# Editing a minibinder against a Thermomonospora Lrp/AsnC regulator

The target was a leucine-responsive transcriptional regulator of the Lrp/AsnC family from Thermomonospora, possibly a single domain of it. Its binding site combined a helix, strands and adjoining loops, offering both nonpolar and charged side chains.

Target sequence: MRAQIAVVDPAAAGRPLTMIVTVEIDRRGPQDPAALDRWLAAEPAVQQAWQVAGDADYTLVATARDAAGYRAFLRRLVAENPAVVRCRSGMVLETVKRGLAVPVEDD

Starting minibinder, 94 residues: SPEARLRLTLYMVKVLIEMLSDEHGLSPEDIEVLQRFGLKHPDEAVKIFARLFAEEATDEEIRDLIKSIREGKKPKEIYDEVIEALEERRRREQ

Predicted structure:
């Protein structure tokens, strides 16, 4: 058994805002490329994070209590990670599906 | 439930107005215009305001939104105008 986790509705935990965040970085700078990965992995507001192909370099799922909490998160992300050039925020209007389950084939 | 869904939608409108107001330095009168539109058309307001915030709308685009609301344009017409303005700006920036 790899792990057991509790799946909590973010709104029930007092964090009703869910934001899809796209992050663009300056790939040519002198910054340690692993520094942002470590920052995102340790950041409690970040529920999920991926490096992606496309116009952005990262996609995040972030949660927040309110507007002020979300703005504070964005400020920390930018201030503590010099490689970050731009962030764009998409508010989740409705959750169609959320979970970690994957289909399992019988062998 | 329908009541819980409406409550969440209205909360999202409130958050979006706060974020747009902070970003663009909106006057109390302009904030009230957005609030009244959001109460009357909550689902449409969320889509319009969230899109403007996500696309980093300019002060002019926000001012044009407020003008269209004051003129009494229908929410679909306002949405179409917002999308057209955002797409036009993207083309100029390429």
């Amino acid at each position: 058994m790899r792990a057991q986790i509790a799946v909590v509705d973010p709104a029930a935990a007092g964090r009703p805002l869910t934001m899809i965040v796209t992050v663009e970085i300056d790939r040519r700078g002198p910054q340690d490329p692993a520094a942002l990965d470590r920052w995102l992995a340790a950041e409690p507001a970040v529920q999920q994070a991926w490096q992606v192909a496309g116009d952005a370099d990262y996609t995040l799922v972030a949660t927040a209590r309110d507007a002020a909490g979300y703005r504070a998160f964005l400020r920390r992300l930018v201030a503590e990670n010099p490689a970050v050039v731009r962030c764009r925020s998409g508010m989740v209007l409705e959750t169609v599906k959320r979970g970690l389950a994957v289909p399992v084939e019988d062998d | 439930s329908p009541e819980a869904r409406l409550r969440l939608t209205l909360y999202m409108v409130k958050v979006l107005i706060e974020m747009l107001s902070d970003e663009h330095g909106l006057s109390p009168e302009d904030i009230e215009v957005l609030q009244r539109f959001g109460l009357k058309h909550p689902d449409e307001a969320v889509k319009i305001f969230a899109r403007l915030f996500a696309e980093e709308a300019t002060d002019e685009e926000i001012r044009d939104l407020i003008k269209s609301i004051r003129e009494g344009k229908k929410p679909k017409e306002i949405y179409d105008e917002v999308i057209e303005a955002l797409e036009e700006r993207r083309r100029r920036e390429q």

All structures and binding outcomes described here were computed rather than measured in a laboratory.

The binder met the target mainly through its first and third helices. Each trial made one edit to the template, meaning the best design so far, and was compared with it.

## The first and third helices

Trial 1 made M12Y in the first helix, where the binder's Met12 rested against target Met91 and Leu93. For this variant, predicted affinity held about steady, and the template was unchanged. Tyrosine kept both partners, suggesting that a ring could cover this nonpolar patch too. Elsewhere, binder Glu18 gained contact with target Ala67, while binder Glu55 lost its salt bridge to target Arg88.

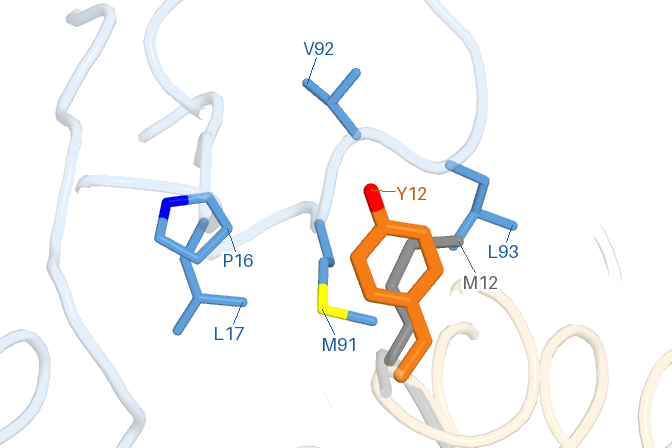
M12Y near target Met91 and Leu93, with the old side chain in gray, the new one in orange and target residues in blue. These views use one predicted model apiece and draw its polar contacts as dashes; the text counts only contacts that most of the models share.

Trial 2 introduced E18F at a first-helix glutamate that only grazed target Ala67. The binder bearing it was predicted to engage the target far less tightly than the template did. No reliable bound arrangement emerged, so there were no new contacts to inspect. A large nonpolar ring may have been a poor replacement for an acid near the target's positively charged Arg71.

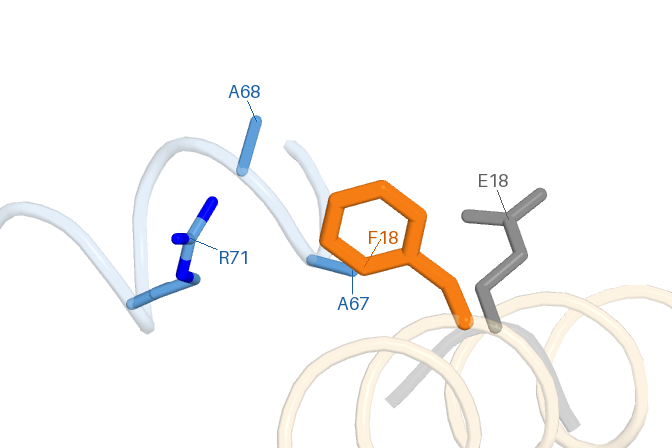
E18F with target Ala67, Ala68 and Arg71.

Trial 3 tested V15L, also in the first helix, where valine sat against target Leu17, Ala67 and Met91. The mutant was expected to bind much less avidly than the template. It could not be placed on the target with confidence. Both residues are nonpolar, so the difficulty may have been shape: leucine branches farther from the backbone and puts its methyl groups in different places.

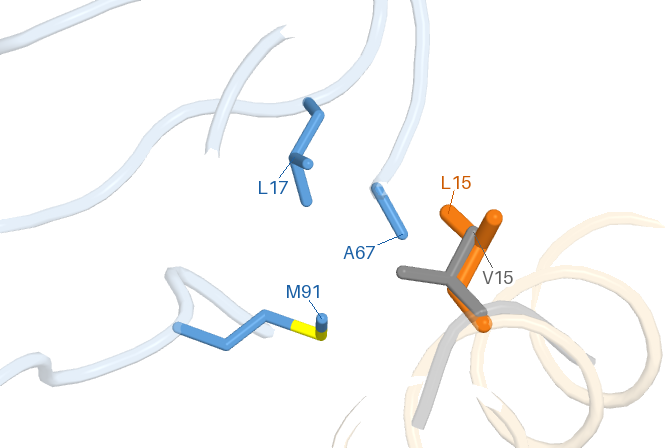
V15L among target Leu17, Ala67 and Met91.

Trial 4 made A54E in the third helix, where alanine lightly brushed target Arg88, Ser89 and Gly90. By the model's reckoning, the variant was about as good a binder as the template, and it was not adopted. Glutamate lay more fully against target Ser89 and Gly90 but formed no salt bridge, perhaps explaining why the added contact brought no clear benefit.

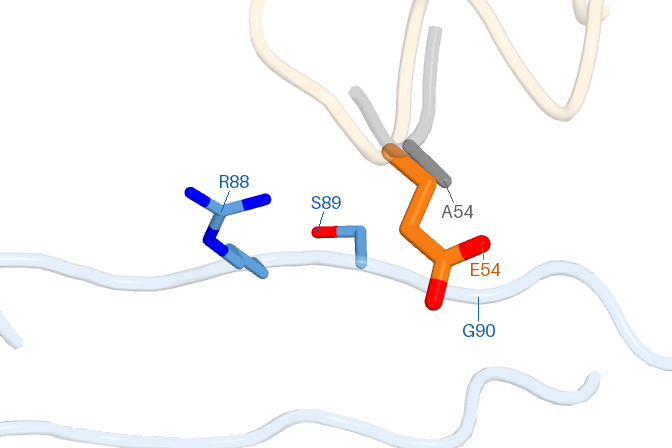
A54E beside target Arg88, Ser89 and Gly90.

Trial 5 introduced V46Y at a third-helix valine that leaned on target Leu93. For V46Y, predicted binding was far lower. The complex had no dependable structure, but one possible reason is that tyrosine was too bulky for the space beside that leucine.

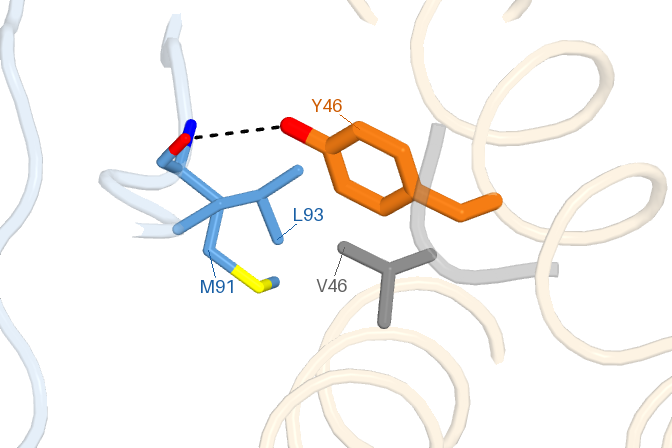
V46Y near target Met91 and Leu93.

## Around target Pro16 and Leu17

Trial 6 tested Y11M in the first helix. The binder's Tyr11 lay against target Pro16 and Leu17 and hydrogen-bonded to the backbone of target Arg65. The variant's computed affinity stayed roughly level, and the template stood. Methionine retained only Pro16. Binder Met19 also lost contact with target Ala67, and salt bridges from binder Asp22 to target Arg71 and binder Glu55 to target Arg88 disappeared. The contacts did not explain why these losses cost so little.

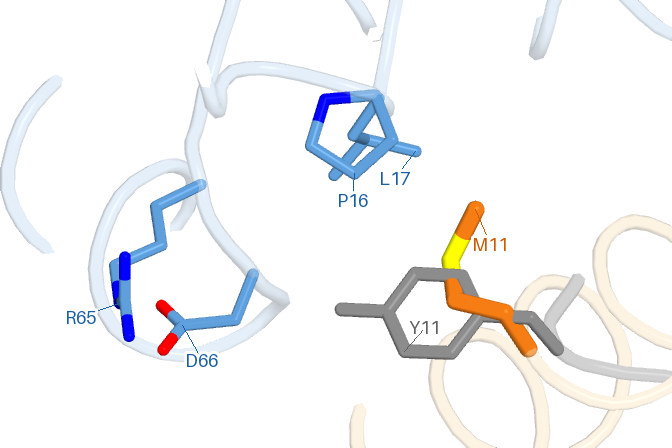
Y11M with target Pro16, Leu17 and Arg65.

Trial 7 made V15Y, replacing the valine that touched target Leu17, Ala67 and Met91. This binder was modelled as holding the target far less tightly than the template did. No trustworthy placement was found. The polar hydroxyl may have been forced into nonpolar surroundings, where it would give up water without gaining a hydrogen-bond partner.

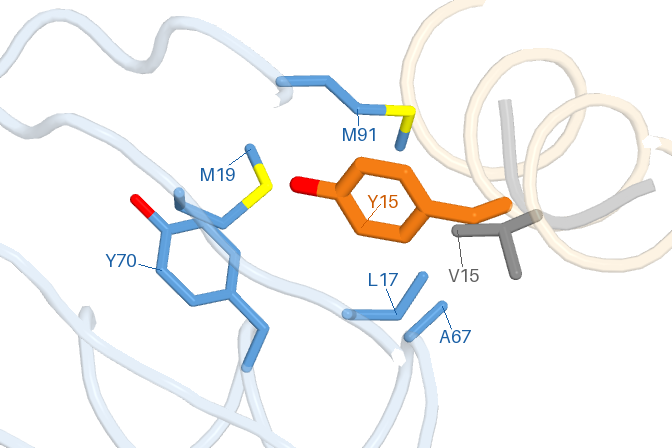
V15Y among target Leu17, Met19, Ala67, Tyr70 and Met91.

Trial 8 introduced Y11F, removing the hydroxyl from the tyrosine that contacted target Pro16, Leu17 and the Arg65 backbone. The mutant was expected to bind more avidly, and it became the new template. Phenylalanine lost the hydrogen bond but kept both nonpolar partners, unlike methionine, and binder Glu18 settled against target Ala67. The ring was probably the useful part, since an interface hydrogen bond does not always repay the cost of taking a hydroxyl out of water.

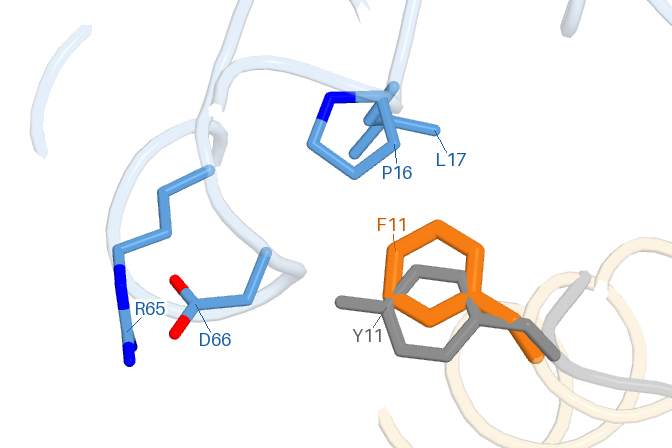
Y11F with target Pro16, Leu17 and Arg65.

## The margins of the interface

Trial 9 made D43E on the template now carrying Phe11. This third-helix aspartate had no lasting contact with the target. The model judged the variant about equal to the template as a binder, so the edit was left behind. Glutamate found no partner either, presumably remaining too far away despite its extra length.

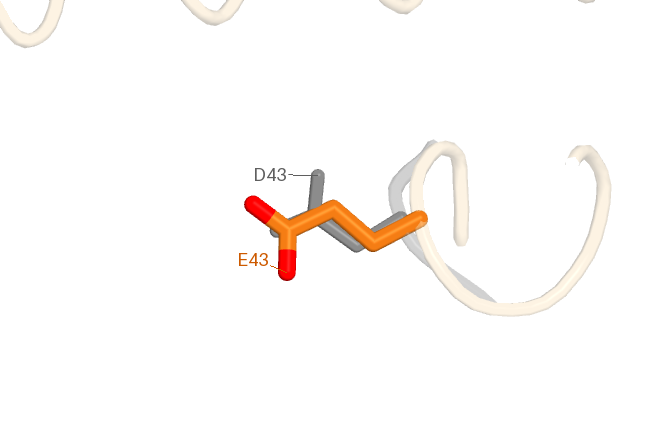
D43E, with no target residue close enough to be drawn.

Trial 10 tested E56D in the loop after the third helix. Binder Glu56 formed salt bridges with target Arg86 and Arg88 and also lay along the latter. Predicted binding was essentially steady, and the template kept glutamate. The shorter aspartate gave up the packing but preserved both bridges, suggesting that charge mattered more than length here.

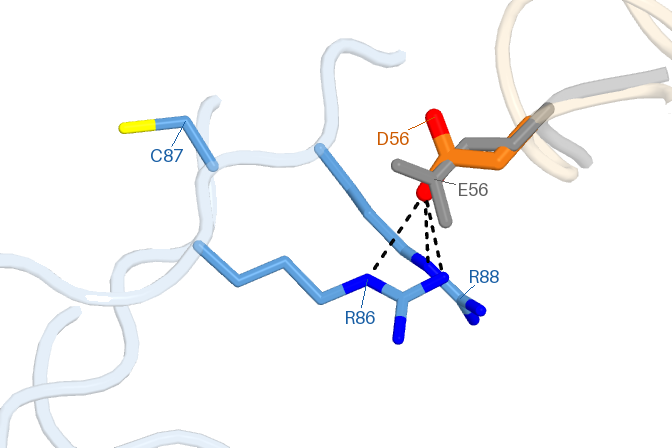
E56D beside target Arg86, Cys87 and Arg88.

Trial 11 introduced A54S at the alanine that skimmed target Arg88, Ser89 and Gly90. For this variant, modelled affinity scarcely moved, and alanine stayed. Serine made the same faint contacts. Together with A54E, this suggested a tolerant position that contributed little.

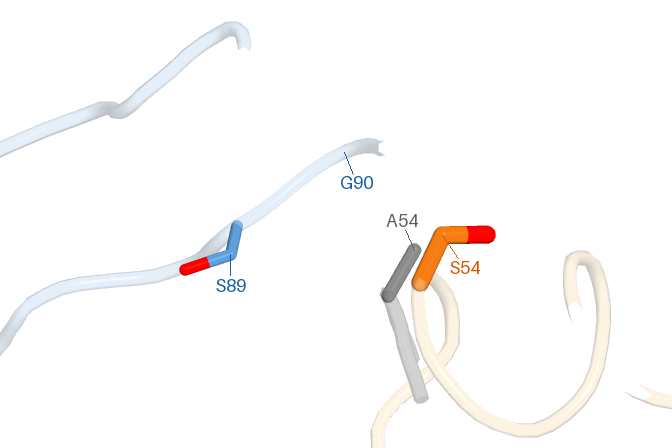
A54S beside target Ser89 and Gly90.

Trial 12 made E18K, reversing the charge of the glutamate that now rested on target Ala67. The resulting binder was predicted to engage the target less tightly than the template did. Lysine still touched Ala67 but brought a positive charge close to target Arg71, making repulsion a likely cause. Both replacements at binder position 18 had removed an acid from that arginine's neighborhood.

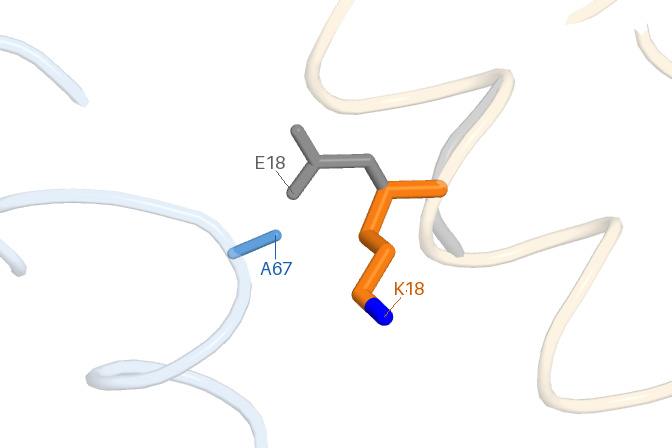
E18K next to target Ala67.

Trial 13 applied V46Y to the Phe11 template, in which the valine still touched target Leu93. The mutant was expected to bind far less avidly. As in trial 5, no convincing complex emerged, consistent with crowding that the edit at binder position 11 did nothing to relieve.

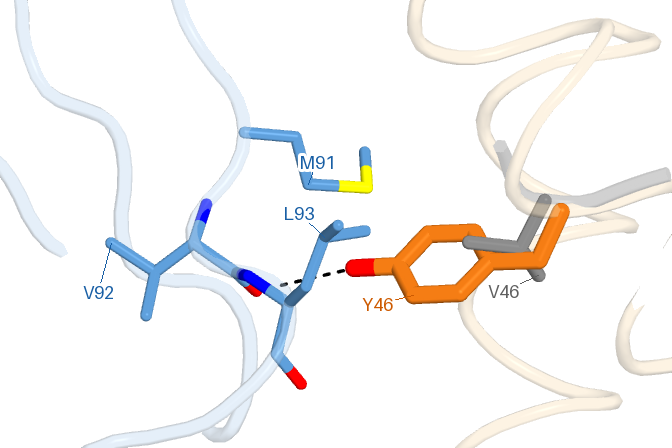
V46Y near target Met91, Val92 and Leu93.

## Between the target's helix and strands

Trial 14 tested V15F at the valine lying against target Leu17, Ala67 and Met91. By the model's reckoning, this variant was a stronger binder, and it became the template, carrying both Y11F and V15F. The ring kept valine's partners and reached target Met19, Asp66 and Tyr70. Binder Phe53 gained contact with target Tyr70 and binder Glu56 packed against target Arg86, while binder Val46 eased away from target Leu93.

A flat, nonpolar ring apparently filled space that valine had left open. Size alone therefore could not explain the earlier results at this position. Leucine probably had an unsuitable shape, while tyrosine differed from phenylalanine only by a hydroxyl that the site seemed unable to accommodate.

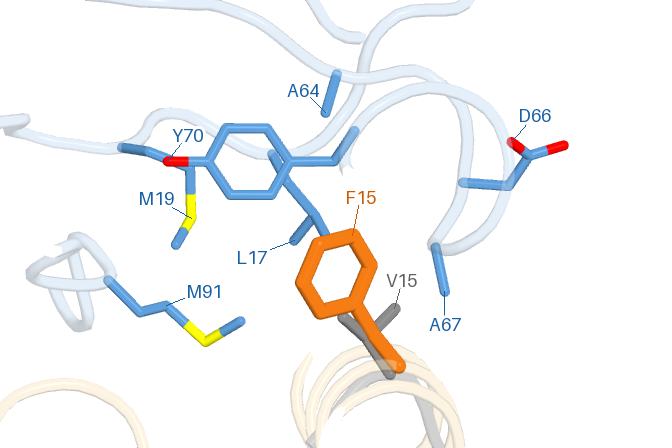
V15F among target Leu17, Met19, Asp66, Ala67, Tyr70 and Met91.

Trial 15 made M19F in the first helix, where the binder's Met19 now touched target Ala67, Tyr70 and Arg71. For M19F, computed binding was lower. The ring kept Ala67 and Arg71 but missed Tyr70, perhaps because it could not follow the surface as flexible methionine did. Binder Arg5 lost its salt bridge to target Glu94 and binder Glu56 its packing against target Arg86, although binder Val46 regained target Leu93.

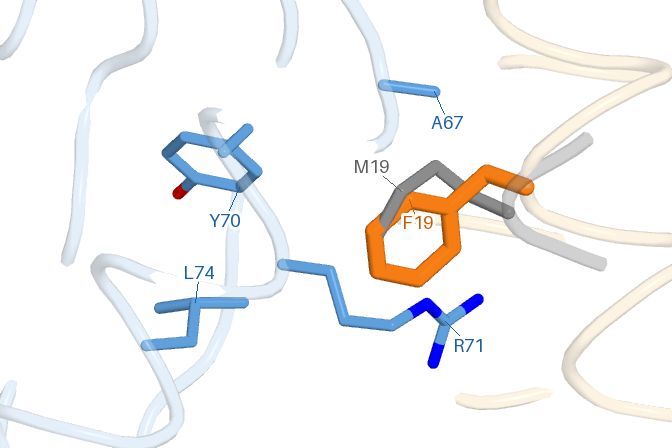
M19F with target Ala67, Tyr70, Arg71 and Leu74.

Trial 16 introduced M12Q at the methionine that now spanned target Leu17, Met91 and Leu93. The variant's predicted affinity declined. Glutamine held only Met91, while binder Val46 again met target Leu93 and binder Glu56 stopped packing against target Arg86. Since tyrosine had been tolerated here on an earlier template, the position seemed to need a broad nonpolar surface, which an amide could not supply.

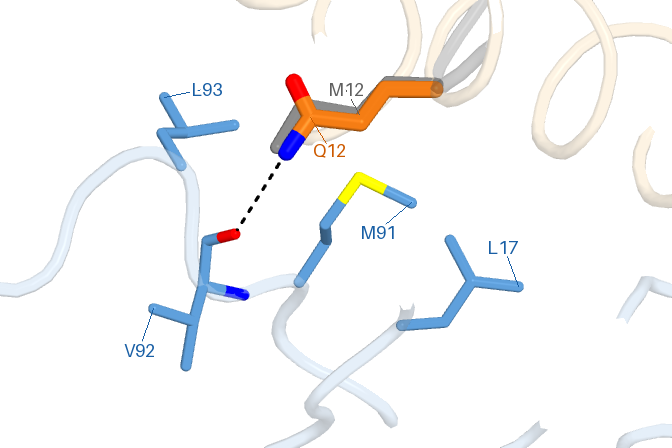
M12Q with target Leu17, Met91 and Leu93.

## The target's Leu93 loop and beyond

Trial 17 tested V46A, shortening a valine that by now only grazed target Leu93. This binder was predicted to engage the target about as tightly as the template, which was retained. Alanine also grazed Leu93, and binder Glu56 lost its packing against target Arg86. Set beside V46Y, this suggested that avoiding bulk mattered more here than making contact.

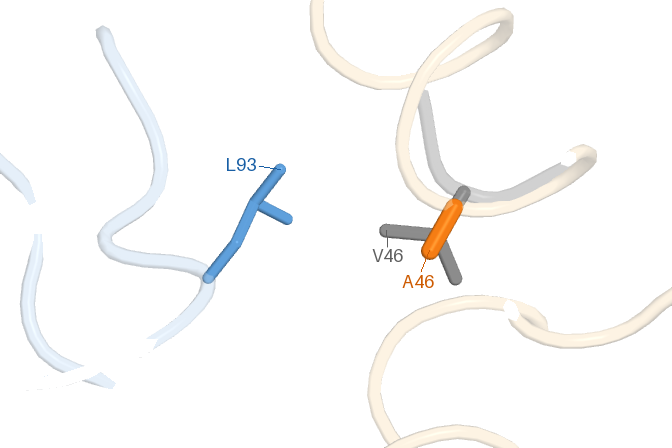
V46A next to target Leu93.

Trial 18 made R5Q in the first helix, where arginine formed a salt bridge with target Glu94 and a hydrogen bond to the backbone of target Leu93. The mutant was expected to bind much as the template did, and it was not carried forward. Glutamine made no persistent target contact. The arginine's interactions may have been worth little because water competes well for exposed polar groups.

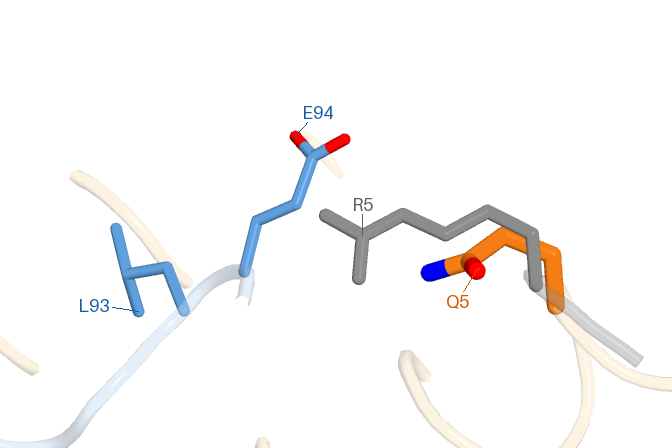
R5Q near target Leu93 and Glu94.

Trial 19 introduced D43E on the template with Phe11 and Phe15, where the aspartate still lacked a stable target partner. In the model's estimate, the variant was about as good a binder as the template, which stayed in place. Glutamate again made no lasting contact, as would be expected outside the interface.

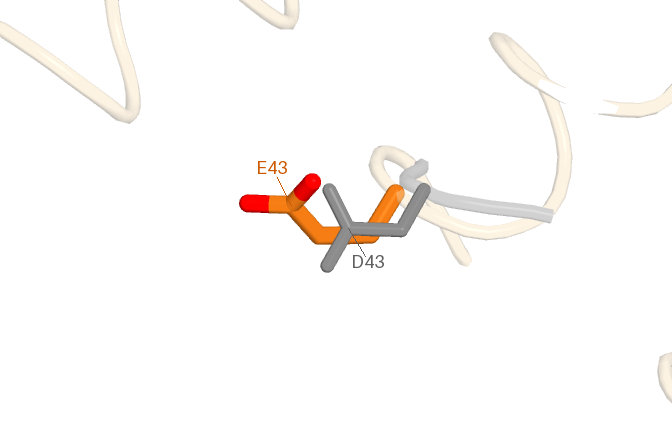
D43E, shown without target residues because none lay near enough.

## The interface as a whole

The best design was the one from trial 14, combining Y11F and V15F. It was predicted to bind far better than the starting design, although confidence in its modelled interface was only moderate.

Final sequence: SPEARLRLTLFMVKFLIEMLSDEHGLSPEDIEVLQRFGLKHPDEAVKIFARLFAEEATDEEIRDLIKSIREGKKPKEIYDEVIEALEERRRREQ

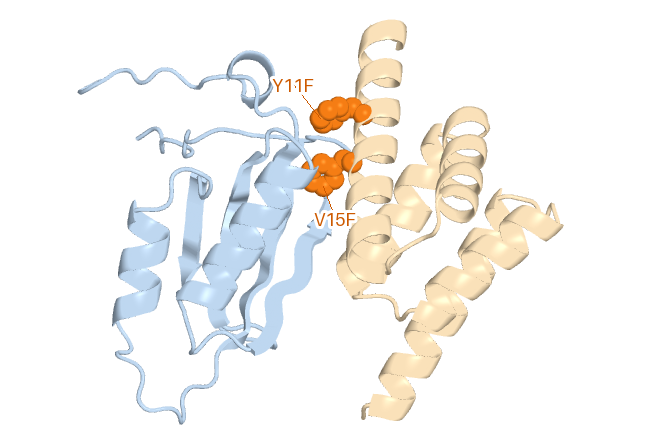
The final complex, with the target in pale blue, the binder in pale orange and the side chains changed by Y11F and V15F as orange spheres.

For this target, the predictions favored a nonpolar face on the binder's first helix. Phenylalanine suited position 11, over target Pro16 and Leu17, and position 15, between the target's helix and strands. Position 12 did best with methionine or a similarly broad nonpolar surface, and position 19 preferred methionine to phenylalanine. Binder Leu16 and Phe53 completed the patch but were never edited.

Around that face, the modelled interface set acids near the target's arginines. Glutamate was favored at binder position 18 and either acid served at 56, while the untested binder Asp22 and Glu55 formed further salt bridges. Binder positions 5, 43 and 54 were indifferent to the edits tried. The predictions argued against leucine or tyrosine at 15, glutamine at 12, lysine or phenylalanine at 18, and phenylalanine at 19, and they favored a small side chain over tyrosine at 46.